Fitting a nanobody to a strand and helix of a DUF190 protein

An exposed protein strand poses a mixed chemical problem. Its backbone offers hydrogen bonds, but water already supplies those, so a binder must replace them with good geometry while also accommodating the greasy and charged side chains nearby. The site considered here, on a DUF190 domain-containing protein from Chloroflexota, combines a largely nonpolar strand, a helix bearing acidic residues and the loop between them.

The target sequence, which may be one domain of the protein: MIIQTCKGKRIRIFIGEAQEWHGKPLYRAIVEAVQQHGAAGATVMRGIEGFGPEHHLSTERLPDISENLPILIDIIERTDRVEALLPLLDGMVQRGMITVTSVEIISKKQY

The starting binder, a nanobody of 126 residues: EVQLVESGGGLVQAGGSLRLFCAASGFTDDYYTTAWLRQAPGKRREWVADISTFGRTNYADSVKDRFTISRDNAKNTVSLQMNSLKPEDTAIYFCARSGGVIAVGFGGPLELYDYWGQGTQVTVSS

A model of the two together, with the target as the first chain:
């Protein structure tokens, strides 16, 4: 068995469940846009509790960007394909956070 | 070595304008957010504005329509144009940068910023 690796990026998007994009939930719009861009996949996770992006360490003040539960969207993509994807995501995430970290993508081949 | 250096602070009359600059050197991150934050006497540090690697800007409600953040990639500088200044804008203004973060709306937590300048004083007289 041969282990193959290629260079990629992990994109994580932190937004609120109640955020919208042109009349639909923002998290759904992001998945659709990423899929239309030809990305290999995206996973949406709903947090049961959190204060990070939605609170910005605020205390008793007004609702932050996350008005309901926090949403995390996890995207792993090859480095050469990420450059076209990130400007799109930056434009859609008006309130929230996008993190980008380097990863090695591991796959196994039978020979 | 990484460094952020602020400049352009000073004393100005209410209603006046100032332009702050943040010069960055030694950074190698491909994706980052640069922000301006401020701290008035006796208050905690608060987010003012940020700009992503791709040029998208966000502003605190208290400065929206009066302040403009912009970036000059050739000079590796970020600036904050401050118009219609009020006495309550008096503070030490800090430039900060986080690596690996490209969108921070509504003032992300201060812990996101790994690098900070020393600050520049802005004083607005009434």
């Amino acid at each position: 068995m041969i282990i193959q690796t290629c260079k990629g990026k992990r994109i994580r998007i932190f937004i609120g469940e109640a955020q919208e994009w042109h009349g639909k939930p923002l998290y759904r719009a992001i998945v659709e846009a990423v899929q239309q861009h030809g990305a290999a996949g995206a996973t949406v996770m709903r947090g049961i509790e959190g204060f990070g992006p939605e609170h910005h360490l605020s205390t008793e003040r007004l609702p932050d960007i996350s008005e309901n539960l926090p949403i995390l969207i996890d995207i792993i993509e090859r480095t050469d394909r990420v450059e076209a994807l990130l400007p799109l995501l930056d434009g859609m995430v008006q309130r929230g956070m996008i993190t980008v970290t380097s990863v090695e993508i591991i796959s196994k081949k039978q020979y | 070595e990484v460094q952020l250096v602020e400049s352009g602070g000073g004393l100005v009359q209410a209603g006046g304008s100032l332009r702050l600059f943040c010069a960055a050197s030694g950074f190698t991150d491909d994706y980052y957010t640069t922000a301006w934050l401020r701290q008035a006497p006796g208050k905690r540090r608060e987010w003012v504005a940020d700009i992503s690697t791709f040029g998208r800007t966000n502003y605190a409600d208290s400065v929206k329509d009066r302040f403009t953040i912009s970036r000059d990639n050739a000079k590796n500088t970020v600036s904050l144009q401050m118009n219609s200044l009020k006495p309550e804008d008096t503070a030490i203004y800090f430039c900060a940068r986080s690596g690996g973060v490209i969108a921070v709306g509504f003032g992300g937590p201060l812990e996101l910023y790994d690098y900070w300048g020393q600050g520049t004083q802005v004083t607005v007289s009434s």

All structures and binding effects described here are computed rather than measured. Residues are numbered sequentially along each chain, not by an antibody scheme. Mutations are always in the binder, and each variant is made from and compared with the working design, the best one so far.

In the starting model, the binder's third binding loop, CDR3, runs along the target strand, where binder G100, I102, A103 and G105 form backbone hydrogen bonds. Y31 in CDR1 rests against target L86 and V100, while S52, F54 and R56 in CDR2 gather around target D90 on the helix.

Assuming the binder acquires F54M+R56N, the complex is predicted to be less stable. Beforehand, the F54 ring lies against target L86, P87 and D90, and R56 hydrogen bonds to the backbone of target D90, V93 and Q94. Methionine lacks the flat ring and asparagine lacks arginine's reach, so either could loosen the hold of CDR2. The variant cannot be placed reliably on the target, however, and its new contacts are unknown. The starting design stays.

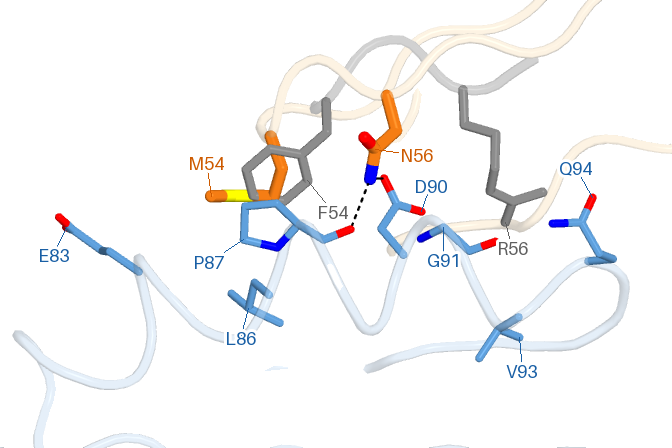
F54M+R56N beside target L86, P87, D90, V93 and Q94, with old side chains in gray, new ones in orange and target residues in blue. The close-ups each come from a single predicted structure, whose polar contacts are dashed; a bond that most other predictions lack is treated as absent in the text.

Against the target, the I102T+V104I form is predicted to perform worse than the working design and is set aside. In CDR3, I102 nestles against target L86 and I98, whereas V104 only grazes target G96. Threonine would bring a hydroxyl into a nonpolar contact, a plausible cost. With no dependable model of the new complex, that cost cannot be separated from the effect of a larger side chain at 104.

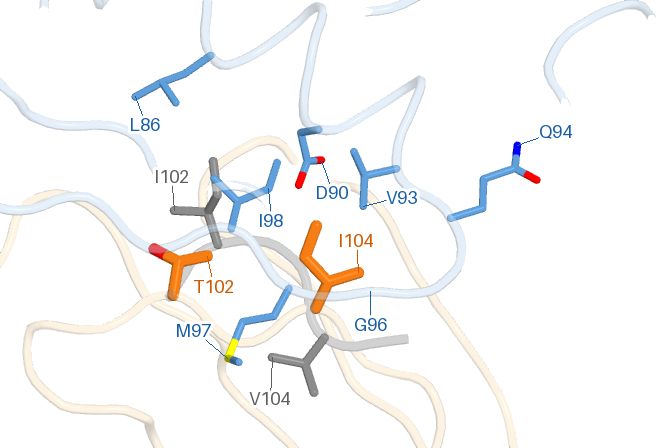
I102T+V104I with target L86, G96, M97 and I98.

Relative to the working design, F106I makes the modelled interaction neither stronger nor weaker. Both phenylalanine and isoleucine at this CDR3 position merely brush target R95, so the ring seems to contribute little. Binder R56 also stops leaning on target Q94, without evident penalty. The mutation is not kept.

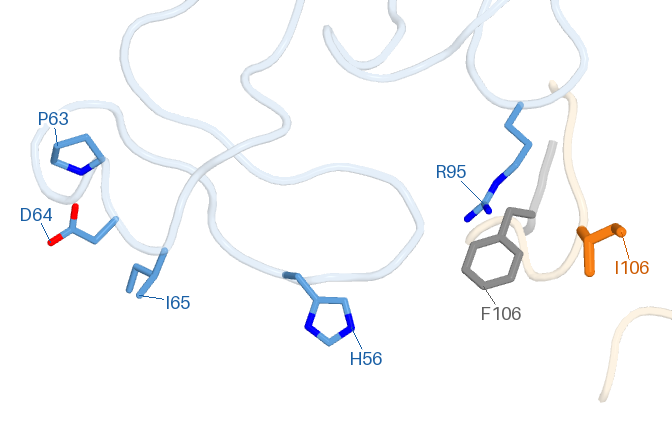
F106I near target P63, D64, I65 and R95.

The S52Y+R56D+G107Y variant is assessed next, and its predicted binding is weaker than that of the working design. Binder S52 originally hydrogen bonds to target D90, R56 lies against the same aspartate, and G107 in CDR3 has no lasting contact. No trustworthy bound arrangement emerges. Tyrosine at 52 may crowd the site, and aspartate at 56 may repel target D90, but neither idea is tested alone. All three mutations are dropped.

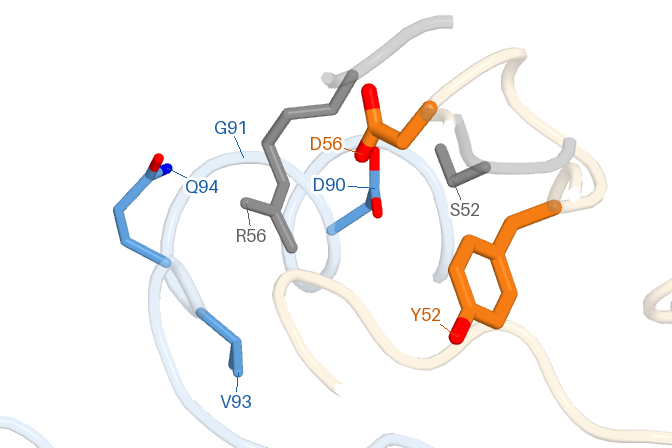
S52Y and R56D with target D90, G91, V93 and Q94.

Here R56S+E111R keeps computed binding steady. Serine at 56 gives up arginine's bonds to the target backbone and hydrogen bonds to target D90 instead. Position 111 in CDR3 makes no sustained contact with either charge. Elsewhere, binder V104 settles against target Q94, and binder G100 loses its backbone bond to target V100. Gains and losses may cancel, and arginine at 56 appears replaceable in this setting. The working design is unchanged.

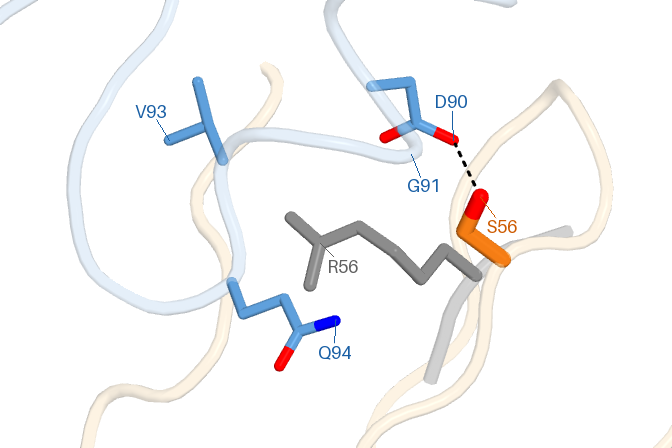
R56S with target D90, G91, V93 and Q94.

With V104Y+G107R+G108L, binding to the target rises sharply, per the model. Where valine hardly reached target G96, Y104 spreads across target D90, V93, Q94, R95, G96 and I98. It hydrogen bonds to target D90 and pairs its backbone with that of target G96. Tyrosine suits such a surface, offering a broad ring for packing and a hydroxyl for the carboxylate.

Of the other new residues, R107 finds no stable partner and L108 just skims target M97. Binder S52 loses its bond to target D90, and R56 releases target V93 and Q94. The contacts point toward the tyrosine, but replacing two glycines could also stiffen CDR3, so the credit belongs to the set. This variant becomes the working design.

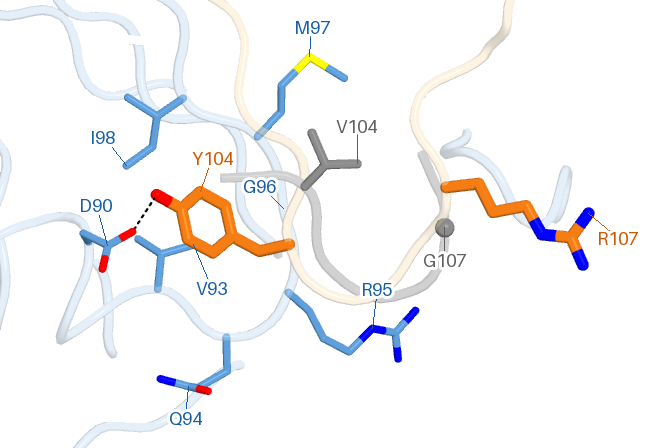
V104Y and G107R with target D90 and the stretch from V93 to I98.

If the binder now acquires Y31R+F54N, the complex is expected to be far less stable. Y31 covers target L86, I98 and V100; arginine retains L86 and V100 and adds a salt bridge to target D90. At 54, asparagine keeps target D90 but loses L86 and P87. Meanwhile, binder R56 loses its own salt bridge to that aspartate, and Y104 parts from target Q94. The likely lesson is that swapping one salt bridge for another does not repay lost aromatic packing. Neither mutation is retained.

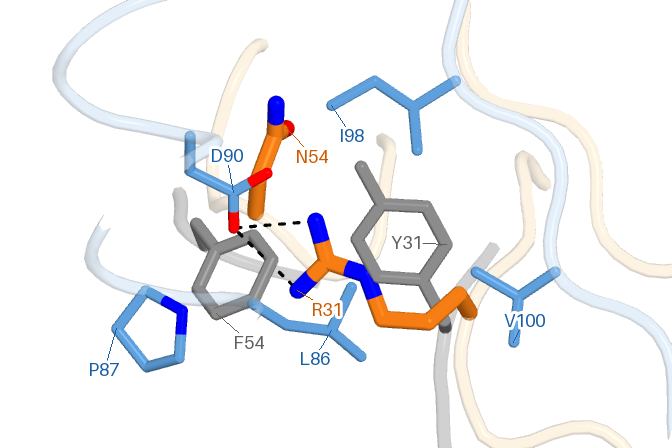
Y31R+F54N with target L86, P87, D90, I98 and V100.

The F106I form of the current working design is predicted to perform on a par with it. In this background F106 does contact the target, at P53, G96 and M97. Isoleucine keeps the first two and trades M97 for target R95, while binder Y104 picks up target M97. Packing seems to be redistributed with little net change, and the working design stands.

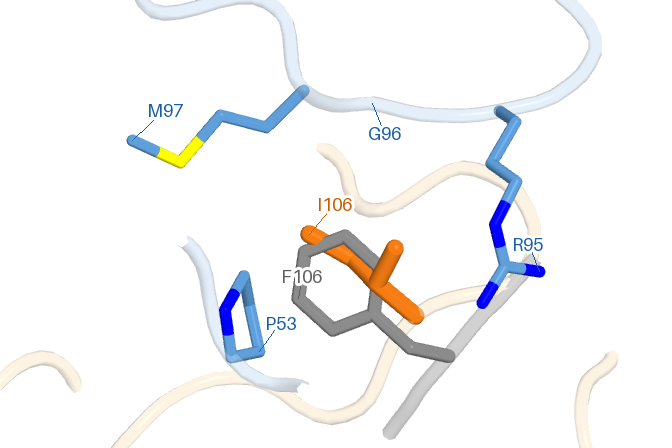
F106I with target P53, R95, G96 and M97.

Relative to the working design, V101Y makes the predicted interaction much weaker and is rejected. Valine and tyrosine at this CDR3 position both sit against target M97 and T99, so the contacts do not explain the drop. One possibility is that compact, beta-branched valine supports the strand-like shape of the loop better than a bulky ring does.

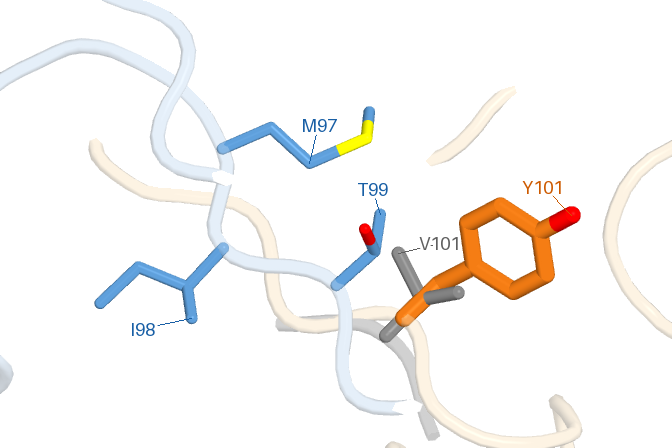
V101Y with target M97, I98 and T99.

For the G99E+F106I variant, computed binding is stronger than that of the working design. I106 now meets target I65, R95 and G96, leaving P53 and M97, and binder V101 eases off target T99. Position 99 in CDR3 has no persistent contact before or after. Because F106I alone is neutral in this same background, G99E appears to matter, by itself or together with it. The contacts do not show how, although replacing glycine may restrain the loop. Both mutations are carried forward.

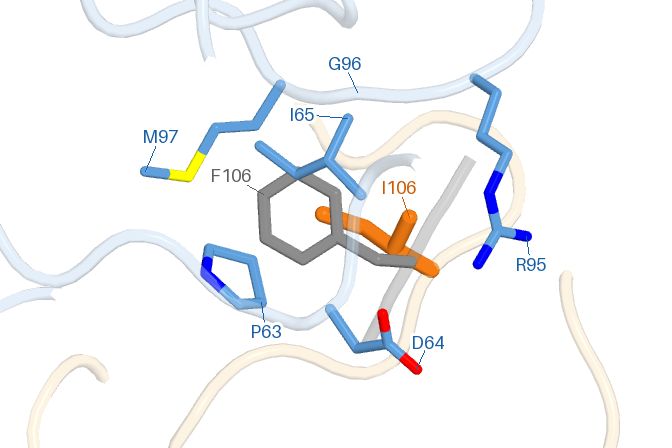
F106I, with the old binder laid onto the new pose, near target I65, R95, G96 and M97.

Here I102V+Y104L+G105S greatly lowers predicted binding. Leucine at 104 touches only target M97, giving up tyrosine's wide footprint and its hydrogen bonds to target D90 and G96. The binder shifts, and its I106 leaves target R95. New contacts do form: V102 lies against target L86, I98 and V100, S105 bonds to the backbone of target Q94 and G96, and binder A103 and R56 engage target I98 and V93, respectively. These apparently fail to make up for the losses, though no single mutation can be blamed. The variant is discarded.

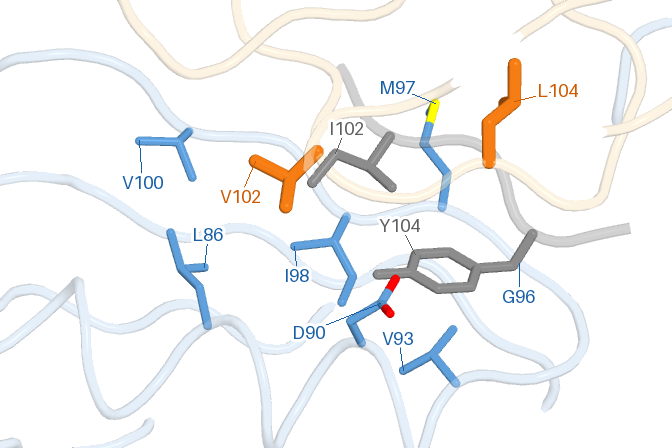
I102V and Y104L with target L86, D90, G96, M97, I98 and V100.

When L108F is tried, binding drops, per the model. Leucine's faint contact with target M97 disappears, and phenylalanine finds no steady replacement, although binder V101 regains target T99. So small a change hardly explains the result; perhaps the ring fits the loop less well. Leucine stays.

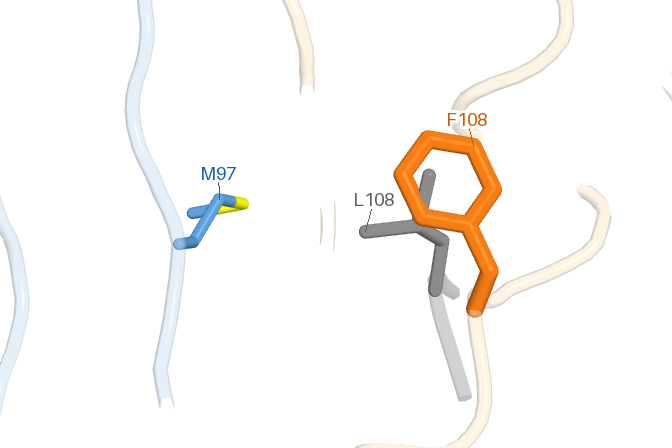
L108F with target M97.

Assuming the binder acquires D29F+S98A+Y104A, the complex is predicted to be about as stable as before. Alanine at 104 keeps the backbone bond to target G96 and contact with V93 and Q94, but loses the bond to target D90 and much of the packing. In CDR1, F29 reaches target V100 and T101, where aspartate made no regular contact. Binder position 98 stays off the interface. The new nonpolar patch may offset the missing tyrosine, though no variant isolates it. The working design remains as it is.

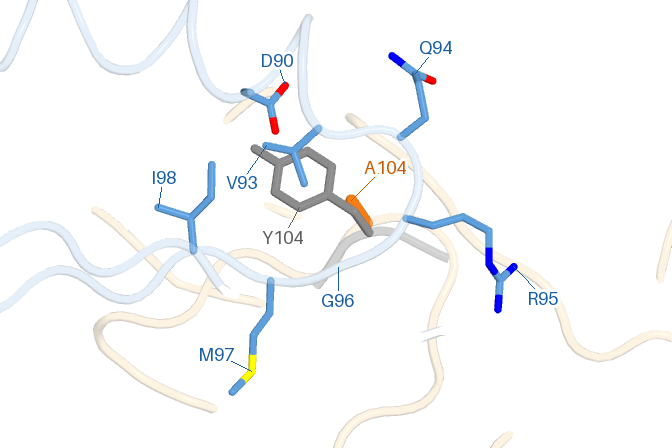
Y104A with target D90, V93, Q94, G96 and I98.

Against the target, the S52N form is modelled to perform better than the working design, and replaces it. Neither serine nor asparagine at this CDR2 position holds a steady target contact at this stage. Binder I102 gains packing against target I98, while R56 loses its bond to the backbone of target D90. The benefit is presumably indirect, and the contacts leave its cause unclear.

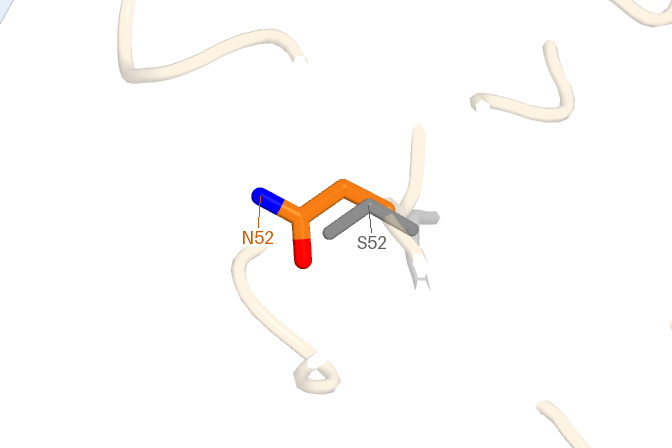
S52N, with no target residue close enough to be drawn.

Relative to the working design, Y104V+P109G makes the computed interaction weaker. Valine preserves the backbone bond to target G96 and touches V93 and Q94, but no longer reaches target D90, R95 or I98. Binder N52 and R56 form new hydrogen bonds at and near target D90, seemingly not enough to compensate. Position 109 makes no consistent contact either way, yet exchanging proline for glycine could loosen CDR3, so both mutations may contribute. Neither is kept.

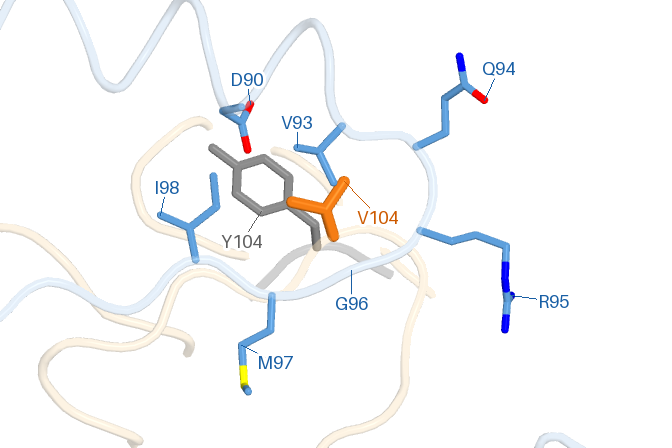
Y104V with target D90, V93, Q94, R95, G96 and I98.

The V101I+A103S+Y104G variant is assessed here, and its predicted binding is weaker than that of the working design. Glycine at 104 bonds to the backbone of target R95 and G96 but has no side chain to fill tyrosine's place. I101 presses more closely on target M97, and S103, like alanine, makes only glancing contacts. The binder shifts, with N52 and R56 again gaining bonds to target D90. Lost packing and added flexibility are plausible causes, but the three mutations are not separated, and none is adopted.

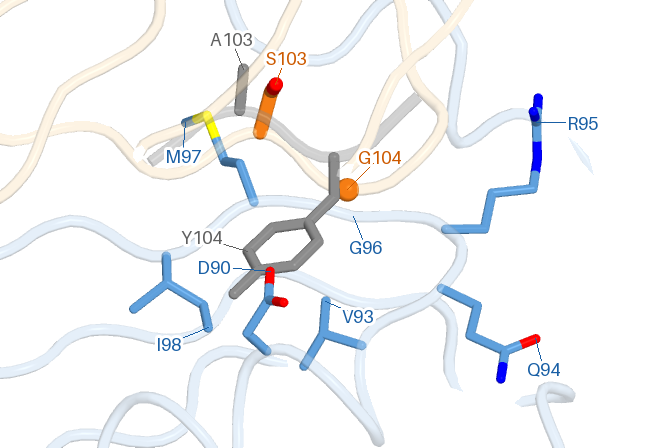
A103S and Y104G with target D90, R95, G96, M97 and I98.

The best design overall carries S52N+G99E+V104Y+F106I+G107R+G108L. Its predicted binding is far better than that of the start, and its interface is modelled with confidence.

Its sequence: EVQLVESGGGLVQAGGSLRLFCAASGFTDDYYTTAWLRQAPGKRREWVADINTFGRTNYADSVKDRFTISRDNAKNTVSLQMNSLKPEDTAIYFCARSEGVIAYGIRLPLELYDYWGQGTQVTVSS

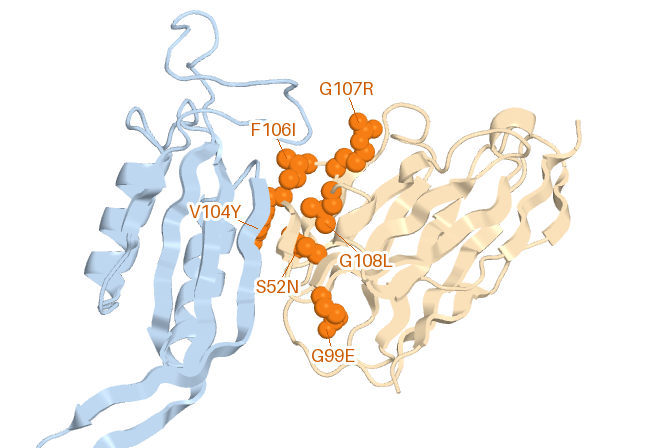
The whole final complex, with the target in pale blue, the binder in pale orange and side chains that differ from the start as orange spheres.

The predictions favor a binder that pairs its CDR3 backbone with the target strand, through binder G100, I102 and Y104, and covers the nonpolar surface alongside. That means compact valine at 101, isoleucine at 102 against target I98, either isoleucine or phenylalanine at 106, and leucine at 108, with the unvaried L112 resting on target M97. Tyrosine is the favored residue at 104, where it spans strand and helix and bonds to target D90, although alanine is tolerated alongside D29F+S98A. Toward the helix, the best design keeps aromatic rings at 31 and 54 over target L86 and a hydrogen bond donor at 56, here an arginine paired with target D90. Binder N52 and E99 appear to help without direct contact.

The predictions disfavor aromatic rings at 101 or 108, and combinations that strip the rings from 31 and 54, make 102 polar or put an acidic side chain beside target D90. Extra hydrogen bonds or a new salt bridge are generally not expected to rescue a variant that gives up broad packing on this surface.